Biochemist: The target is a secreted protein from Actinomycetes, possibly a single domain of it.

Target sequence: MVVTPDTLIRPRPVNHYRMFLTCYGDEFTYGWHHVDLFVHDELGREVNWVHWTVEADGPEAADASVRREEPDLVRTTPWEHHVSEFGMHYWTAEAAWD

Starting minibinder: SLAEIAAEAEALLRRVIEDDDEEAYEELLEIAEGLSGDEKREIRRELFKAFERLVGGPGGAERFRHNRAEVESSEDPAPRKMLRVLDALAPQ

The predicted pose of the binder on its target:
């Protein structure tokens, strides 16, 4: 699997923006696996996002995909597990440019 | 209930995307504005996944990648309207 290398994010966010990863455990409902990256400015407003397919659900595959496709992006917090009001399992974490 | 709100919102989203339905768009924005922060977060997650399915999800594609700028620059107004709905659901 290859995500187009001209970026997961274009243009790269400035240093003081915060970035958040989300990955999922409910491929059954959607028939695919993916990871989201959300970018917030210093006021907390979501100013960008990118998402792409990955090979499997869950944090392990998400980490592998990010490392392969955007090696300068590092996850800076543990994955935090959630269950939505609709029973969907998902995980969130913060990320930063290395 | 939150489930009823989600079902209504997804039905409205489908009308926006498939029919460019201006009334559905306006109703969807009204729903978004009336939700609490917690409700916005839950509904946004559901709508974001529904949006991905409608405009680029893997229904027929094994692989995809897209970002906000691509949606924002779409020649089709329906994806841009959906972006505004997703923005209205973003937490403060």
């Amino acid at each position: 699997m290859v995500v187009t290398p001209d970026t997961l994010i274009r243009p790269r966010p400035v240093n003081h923006y915060r970035m958040f990863l989300t990955c999922y455990g409910d491929e059954f409902t959607y028939g695919w696996h993916h990871v989201d990256l959300f970018v917030h400015d210093e006021l907390g407003r979501e100013v960008n996002w990118v998402h792409w397919t990955v090979e499997a659900d869950g944090p392990e595959a998400a980490d592998a995909s990010v490392r392969r496709e955007e090696p300068d992006l590092v996850r800076t917090t543990p994955w935090e597990h959630h269950v939505s009001e609709f029973g969907m399992h998902y995980w969130t974490a913060e990320a930063a440019w290395d | 209930s939150l489930a009823e709100i989600a079902a209504e919102a997804e039905a409205l989203l489908r009308r926006v995307i498939e029919d460019d339905d201006e009334e559905a768009y306006e109703e969807l924005l009204e729903i978004a504005e009336g939700l609490s922060g917690d409700e916005k977060r839950e509904i946004r997650r559901e709508l974001f996944k529904a949006f991905e399915r409608l405009v680029g999800g893997p229904g027929g594609a094994e692989r995809f990648r897209h970002n906000r700028a691509e949606v924002e620059s779409s020649e089709d107004p329906a994806p841009r309207k959906m972006l505004r709905v997703l923005d209205a659901l973003a937490p403060q």

Structural biologist: Every structure and outcome here is a computed prediction, with nothing measured experimentally.

Biochemist: What happens on changing the binder's arginine 53 to methionine and phenylalanine 64 to leucine?

Structural biologist: Predicted binding weakens. In the parent sequence, Arg53 lies against target Tyr30 and Trp32, and Phe64 against Trp32, His51 and Thr53. Smaller side chains may cover these rings less well, but the mutant has no reliable pose.

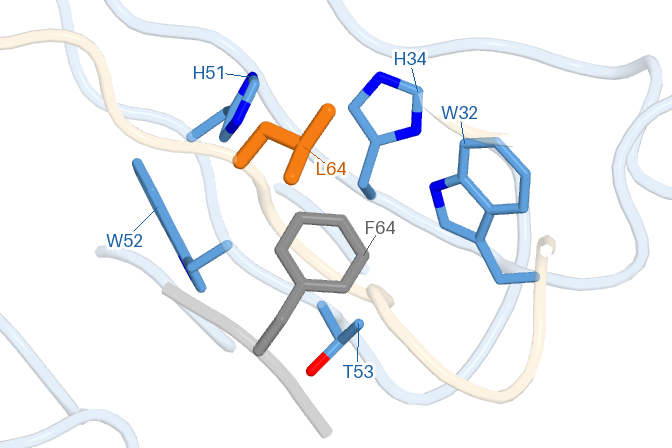
Phenylalanine 64 to leucine, overlaid on the parent pose near target Trp32, His51 and Thr53, with the old side chain gray, the new orange and target residues blue. Throughout, dashed lines are the polar contacts of just the one model drawn; the text goes by what most predictions agree on, which may be fewer bonds.

Biochemist: And glutamate 42 to aspartate with arginine 44 to asparagine, in the third helix?

Structural biologist: That scores far below the parent. Glu42 touches target Ser84 and Glu85, while Arg44 forms a salt bridge with target Glu46 that neutral asparagine cannot make. The mutant's placement is uncertain.

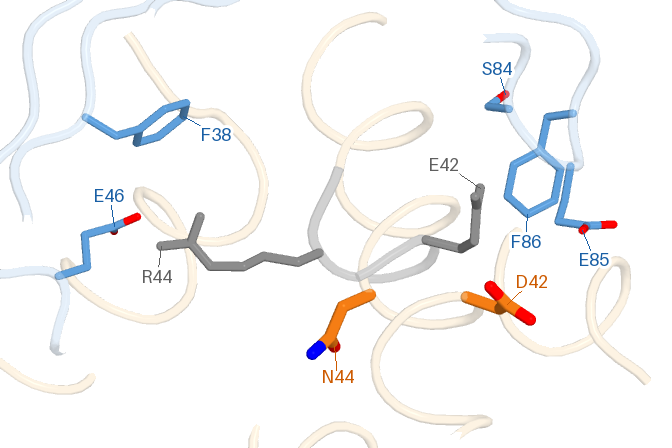
Glutamate 42 to aspartate and arginine 44 to asparagine, overlaid on the parent pose near target Glu46 and Glu85.

Biochemist: Alanine 6 to methionine and leucine 83 to phenylalanine?

Structural biologist: A poorer predicted binder. Ala6 rests on target Phe86 and Leu83 on Trp49. Extra bulk might crowd them, though no dependable pose emerges.

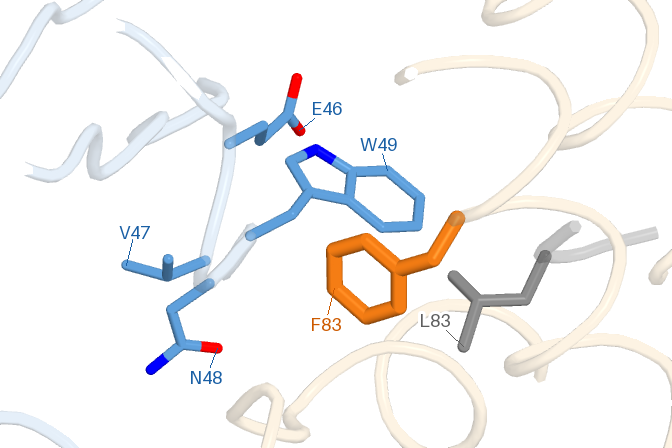
Leucine 83 to phenylalanine near target Trp49.

Biochemist: What about glutamate 42 to aspartate with histidine 66 to phenylalanine?

Structural biologist: The modelled interaction gets stronger, and this becomes the parent sequence. The binder shifts, with Asp42 keeping the hydrogen bond to target Glu85's backbone and adding contact with Phe86. On the binder's strand, Phe66 gives up a side-chain hydrogen bond to target His51 but gains aromatic packing against Trp49. Either change could be responsible.

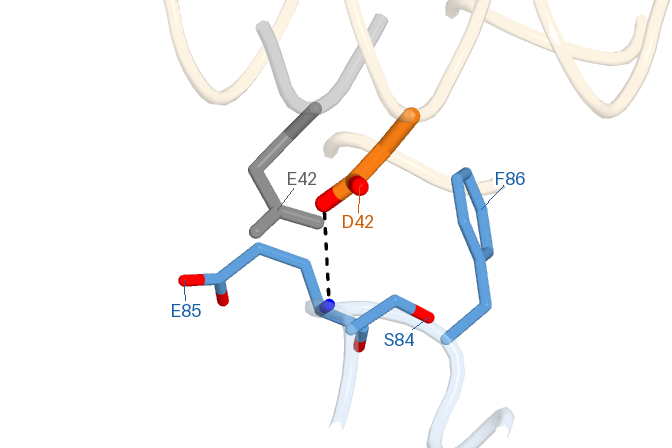
Glutamate 42 to aspartate beside target Ser84, Glu85 and Phe86.

Biochemist: Alanine 6 to isoleucine, arginine 44 to glutamine and phenylalanine 48 to threonine?

Structural biologist: Predicted binding is much weaker, with no trustworthy pose. The changes remove the charge pairing with target Glu46 and the ring lying against target Trp49 and His51, while adding bulk beside Phe86.

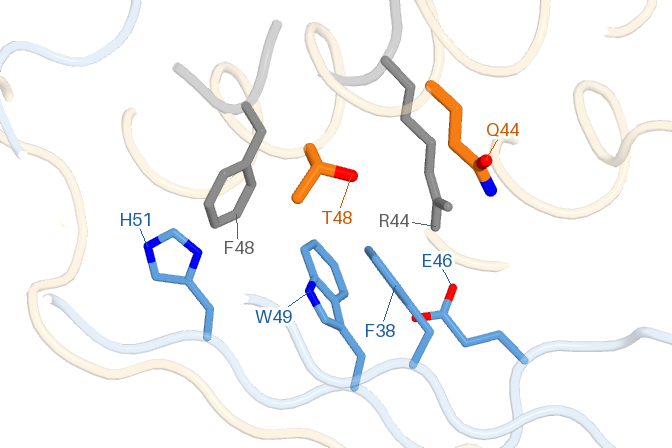
Phenylalanine 48 to threonine and arginine 44 to glutamine near target Glu46, Trp49 and His51.

Biochemist: Phenylalanine 48 to arginine and lysine 49 to leucine?

Structural biologist: This mutant scores far above the parent and replaces it. In a shifted pose, Arg48 leaves target His51, keeps Trp49, reaches Phe38 and forms a salt bridge with Glu46. Where Lys49 touched only target Tyr30, Leu49 also meets Trp32 and Met88. Arginine plausibly suits a site mixing rings with an acid, and leucine a greasy one.

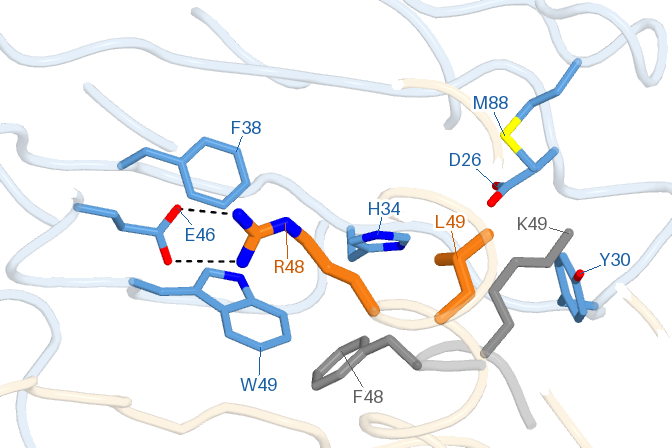
Lysine 49 to leucine and phenylalanine 48 to arginine among target Tyr30, Phe38, Glu46, Trp49 and Met88.

Biochemist: Aspartate 38 to serine and asparagine 67 to serine?

Structural biologist: The modelled interaction gets much weaker. Position 38 has no lasting target contact either way, and position 67 moves from grazing target Val47 and Asn48 to touching Val50. The binder shifts and Arg48 swaps target Glu46 for Asp36, which may be costly.

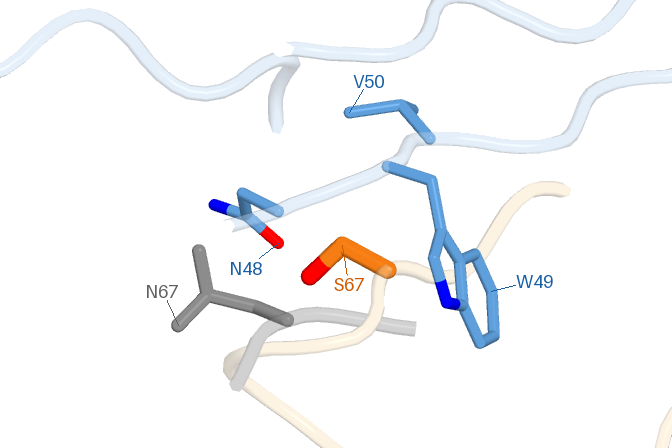
Asparagine 67 to serine near target Asn48 and Val50, with the old binder overlaid on the new pose.

Biochemist: Arginine 44 to asparagine with proline 79 to asparagine?

Structural biologist: A far poorer predicted binder. Position 44 now makes no consistent contact with either side chain, and position 79, in the fifth helix, merely loosens its contact with target Met1. That hardly explains so large a drop.

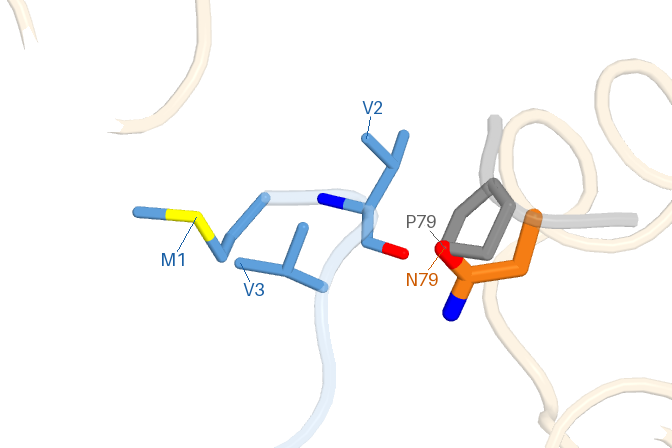
Proline 79 to asparagine near target Met1 and Val2.

Biochemist: Arginine 45 to methionine with asparagine 67 to serine?

Structural biologist: It scores below the parent. Met45 preserves arginine's packing against target Tyr24, Met88 and Tyr90, but cannot hydrogen-bond to Tyr90. Ser67 again meets target Val50 in a shifted pose, so the blame could lie with either.

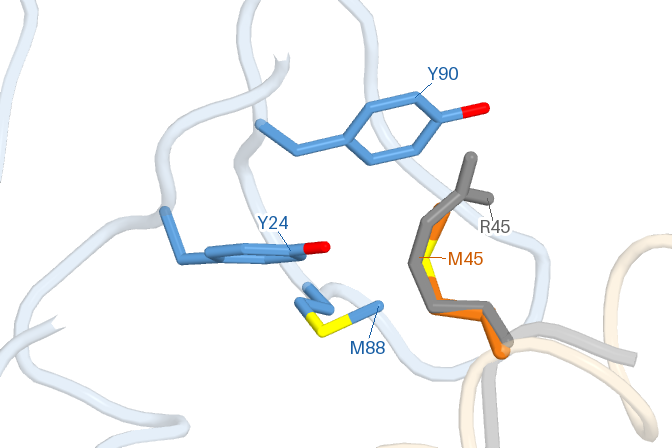
Arginine 45 to methionine beside target Tyr24, Met88 and Tyr90.

Biochemist: Arginine 44 to histidine and arginine 45 to asparagine?

Structural biologist: These are predicted to weaken binding greatly. His44 only brushes target Glu46. Asn45 keeps target Met88 but loses both tyrosines, probably because it is too short.

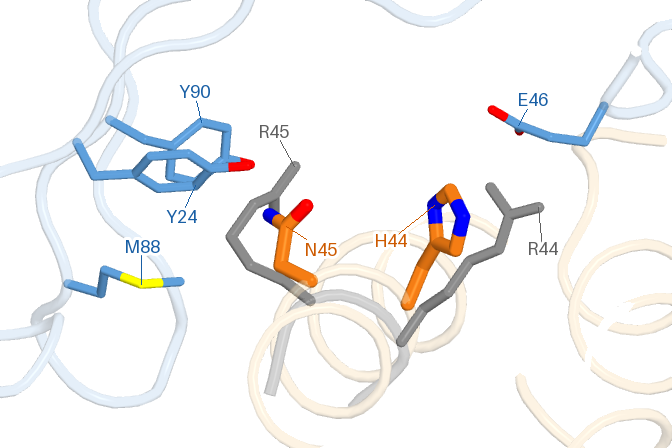
Arginine 45 to asparagine and arginine 44 to histidine near target Tyr24, Glu46, Met88 and Tyr90.

Biochemist: Phenylalanine 51 to lysine and alanine 61 to tyrosine?

Structural biologist: The mutant scores far lower and has no convincing pose. Phe51 leans on target Trp49, and the backbone of Ala61, in a loop, hydrogen-bonds to target His51. A charge at the former or bulk at the latter might interfere.

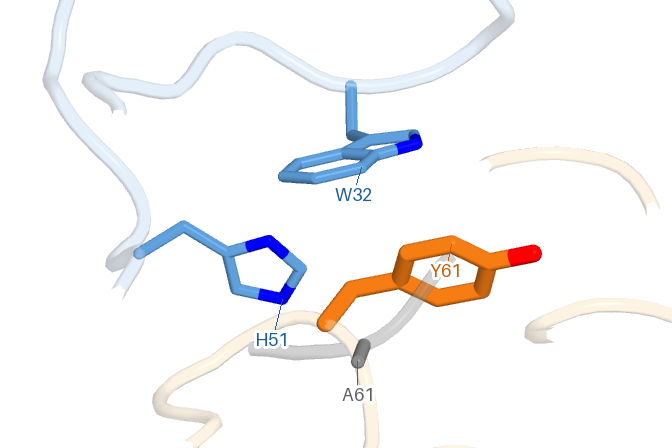
Alanine 61 to tyrosine near target Trp32 and His51.

Biochemist: Valine 55 to tyrosine with phenylalanine 64 to leucine?

Structural biologist: Predicted binding weakens sharply. Neither residue at 55 holds a target contact. Leu64 retains the backbone pairing and packing with target His51 but loses Val3 and Trp49, suggesting that the larger ring matters.

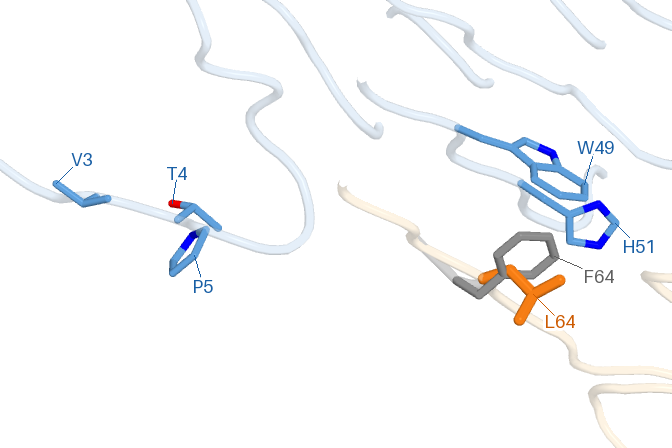
Phenylalanine 64 to leucine near target Val3, Trp49 and His51.

Biochemist: Serine 36 to aspartate, glutamate 52 to leucine and alanine 61 to proline?

Structural biologist: A better predicted binder, so all three carry forward. Leu52 touches target Trp32, Trp49 and His51 as glutamate did, losing a hydrogen bond to His51 but also a likely repulsion from target Asp36. Pro61 gives up its position's backbone hydrogen bond, and binder residue 36 stays out of steady contact. Removing the acid may be what helps, though it isn't tested alone.

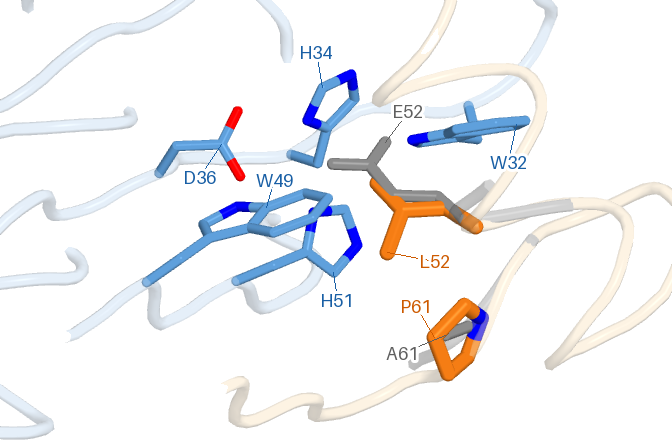
Glutamate 52 to leucine and alanine 61 to proline near target Trp32, Asp36, Trp49 and His51.

Biochemist: Leucine 49 to methionine, leucine 52 to phenylalanine and proline 61 to alanine?

Structural biologist: The modelled interaction becomes far weaker. Met49 trades target Tyr30 for His34, Phe52 loses Trp32, and Ala61 loses proline's light touch on His51 and Thr53. The binder shifts, perhaps because the new shapes fit the aromatic surface poorly.

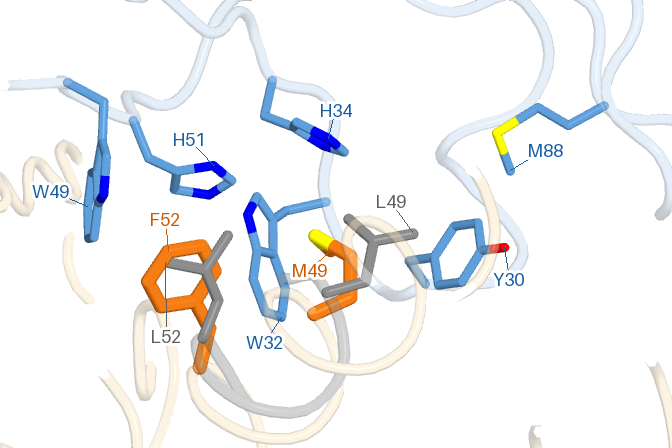
Leucine 52 to phenylalanine and leucine 49 to methionine near target Tyr30, Trp32 and His34.

Biochemist: Arginine 45 to tryptophan and phenylalanine 66 to tyrosine?

Structural biologist: These are predicted to weaken binding. Trp45 keeps target Tyr24 and Met88 but loses Tyr90, while Tyr66 reproduces phenylalanine's contacts with Trp49. Binder Asp38 also approaches target Glu85, a possible source of repulsion.

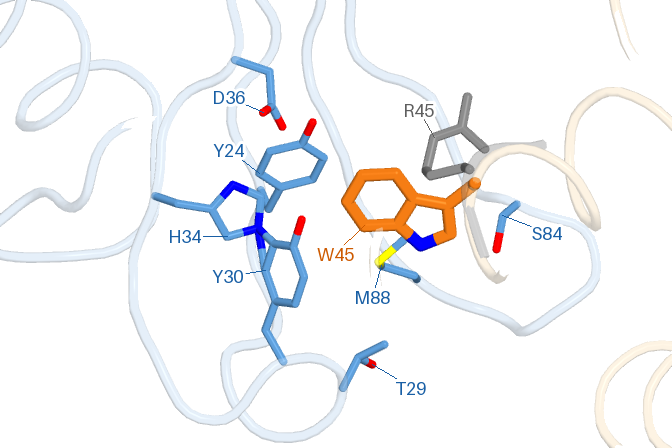
Arginine 45 to tryptophan beside target Tyr24 and Met88.

Biochemist: Isoleucine 17 to valine and phenylalanine 51 to tyrosine?

Structural biologist: It scores about level with the parent, which stays. Position 17 has no regular target contact, and Tyr51 only skims target Trp49, so phenylalanine's closer packing seems to matter little.

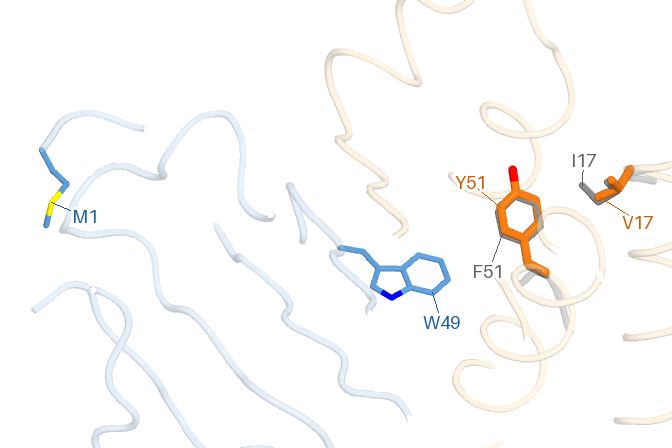
Phenylalanine 51 to tyrosine and isoleucine 17 to valine, with target Met1 and Trp49.

Biochemist: Arginine 41 to methionine, phenylalanine 51 to alanine and arginine 65 to glutamine?

Structural biologist: Predicted binding is essentially unchanged, and the parent remains. Met41 drops a faint contact with target Tyr90, and Ala51 leaves Trp49. Gln65 keeps the hydrogen bond to target Arg10's backbone and exchanges Pro5 for Val50 and a hydrogen bond to Asn48, possibly compensating.

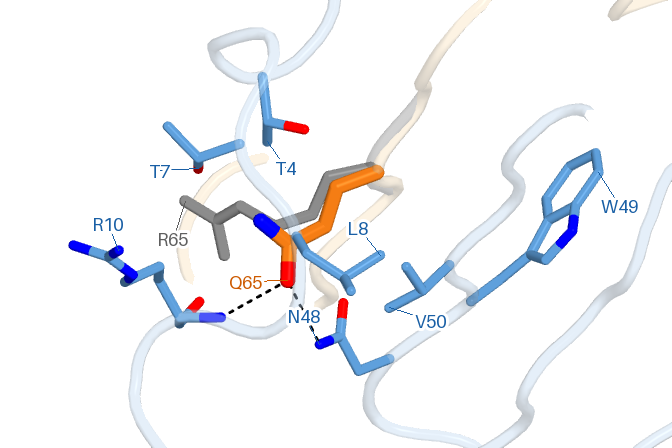
Arginine 65 to glutamine near target Arg10, Asn48 and Val50.

Biochemist: Arginine 45 to phenylalanine and leucine 49 to isoleucine?

Structural biologist: The modelled interaction is about as strong, so neither is kept. Phe45 loses target Tyr90 but holds Tyr24 and Met88 and gains Tyr30, while Ile49 adds Trp32 to Tyr30. Extra packing can apparently offset the missing hydrogen bond.

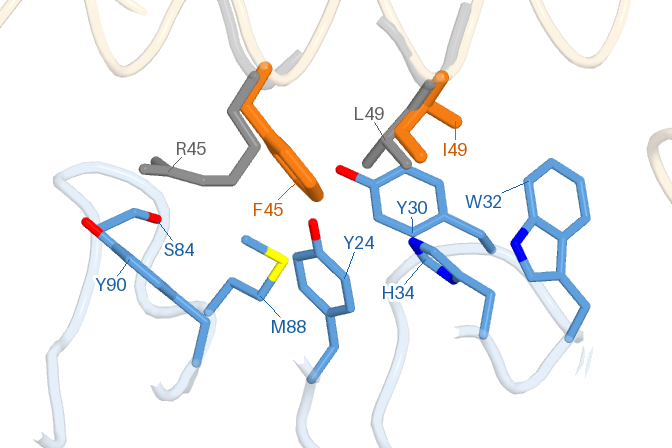
Arginine 45 to phenylalanine and leucine 49 to isoleucine near target Tyr24, Tyr30, Trp32 and Met88.

Biochemist: Leucine 52 to isoleucine and valine 55 to histidine?

Structural biologist: That scores below the parent. Ile52 touches the same target rings, and His55 loses valine's glancing contact with target Met1 and Val2. Binder Arg45 also loses its hydrogen bond to target Tyr90, but the cause is unclear.

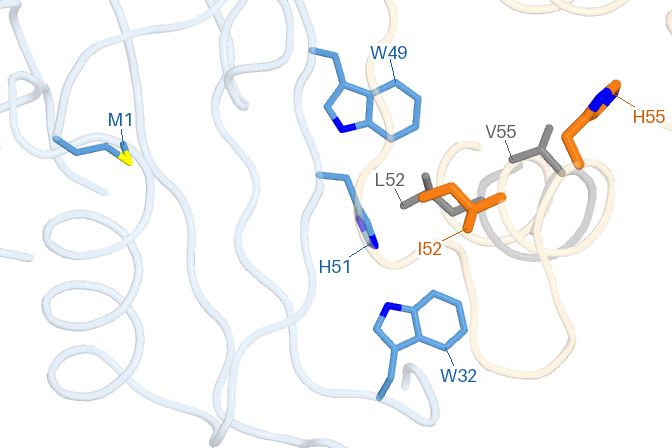
Leucine 52 to isoleucine and valine 55 to histidine near target Met1, Trp32, Trp49 and His51.

Biochemist: Which design comes out best overall?

Structural biologist: The one carrying Asp36, Asp42, Arg48, Leu49, Leu52, Pro61 and Phe66. It is a far better predicted binder than the start, with a confidently modelled interface.

Final sequence: SLAEIAAEAEALLRRVIEDDDEEAYEELLEIAEGLDGDEKRDIRRELRLAFLRLVGGPGGPERFRFNRAEVESSEDPAPRKMLRVLDALAPQ

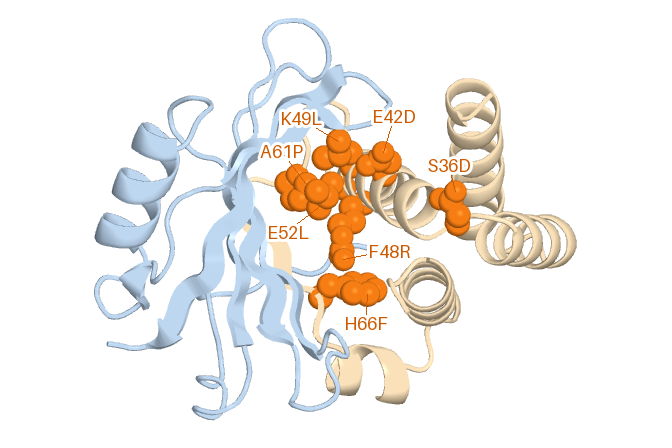
The whole final complex, target pale blue and binder pale orange, with side chains that differ from the start as orange spheres.

Biochemist: So what does this target want?

Structural biologist: The predictions favor covering its exposed aromatic residues, especially Trp49. On the binder's third helix, that means leucine at 49 against target Tyr30, leucine at 52 against Trp32, Trp49 and His51, and arginine at 48 to combine packing with a salt bridge to Glu46. Position 45 suits arginine reaching target Tyr24, Met88 and Tyr90, though phenylalanine is tolerated alongside Ile49. Binder Ala6 and Asp42 meet target Phe86, and the binder's strand pairs backbone to backbone with target Trp49 and His51, with phenylalanines at 64 and 66.

They disfavor an acid at 52, a short side chain at 45, leucine at 64 and extra bulk at 6. Every mutant replacing binder Arg44 also fares badly, even when it lacks a steady contact. Since the changes all come in combinations, these single-position preferences remain inferences.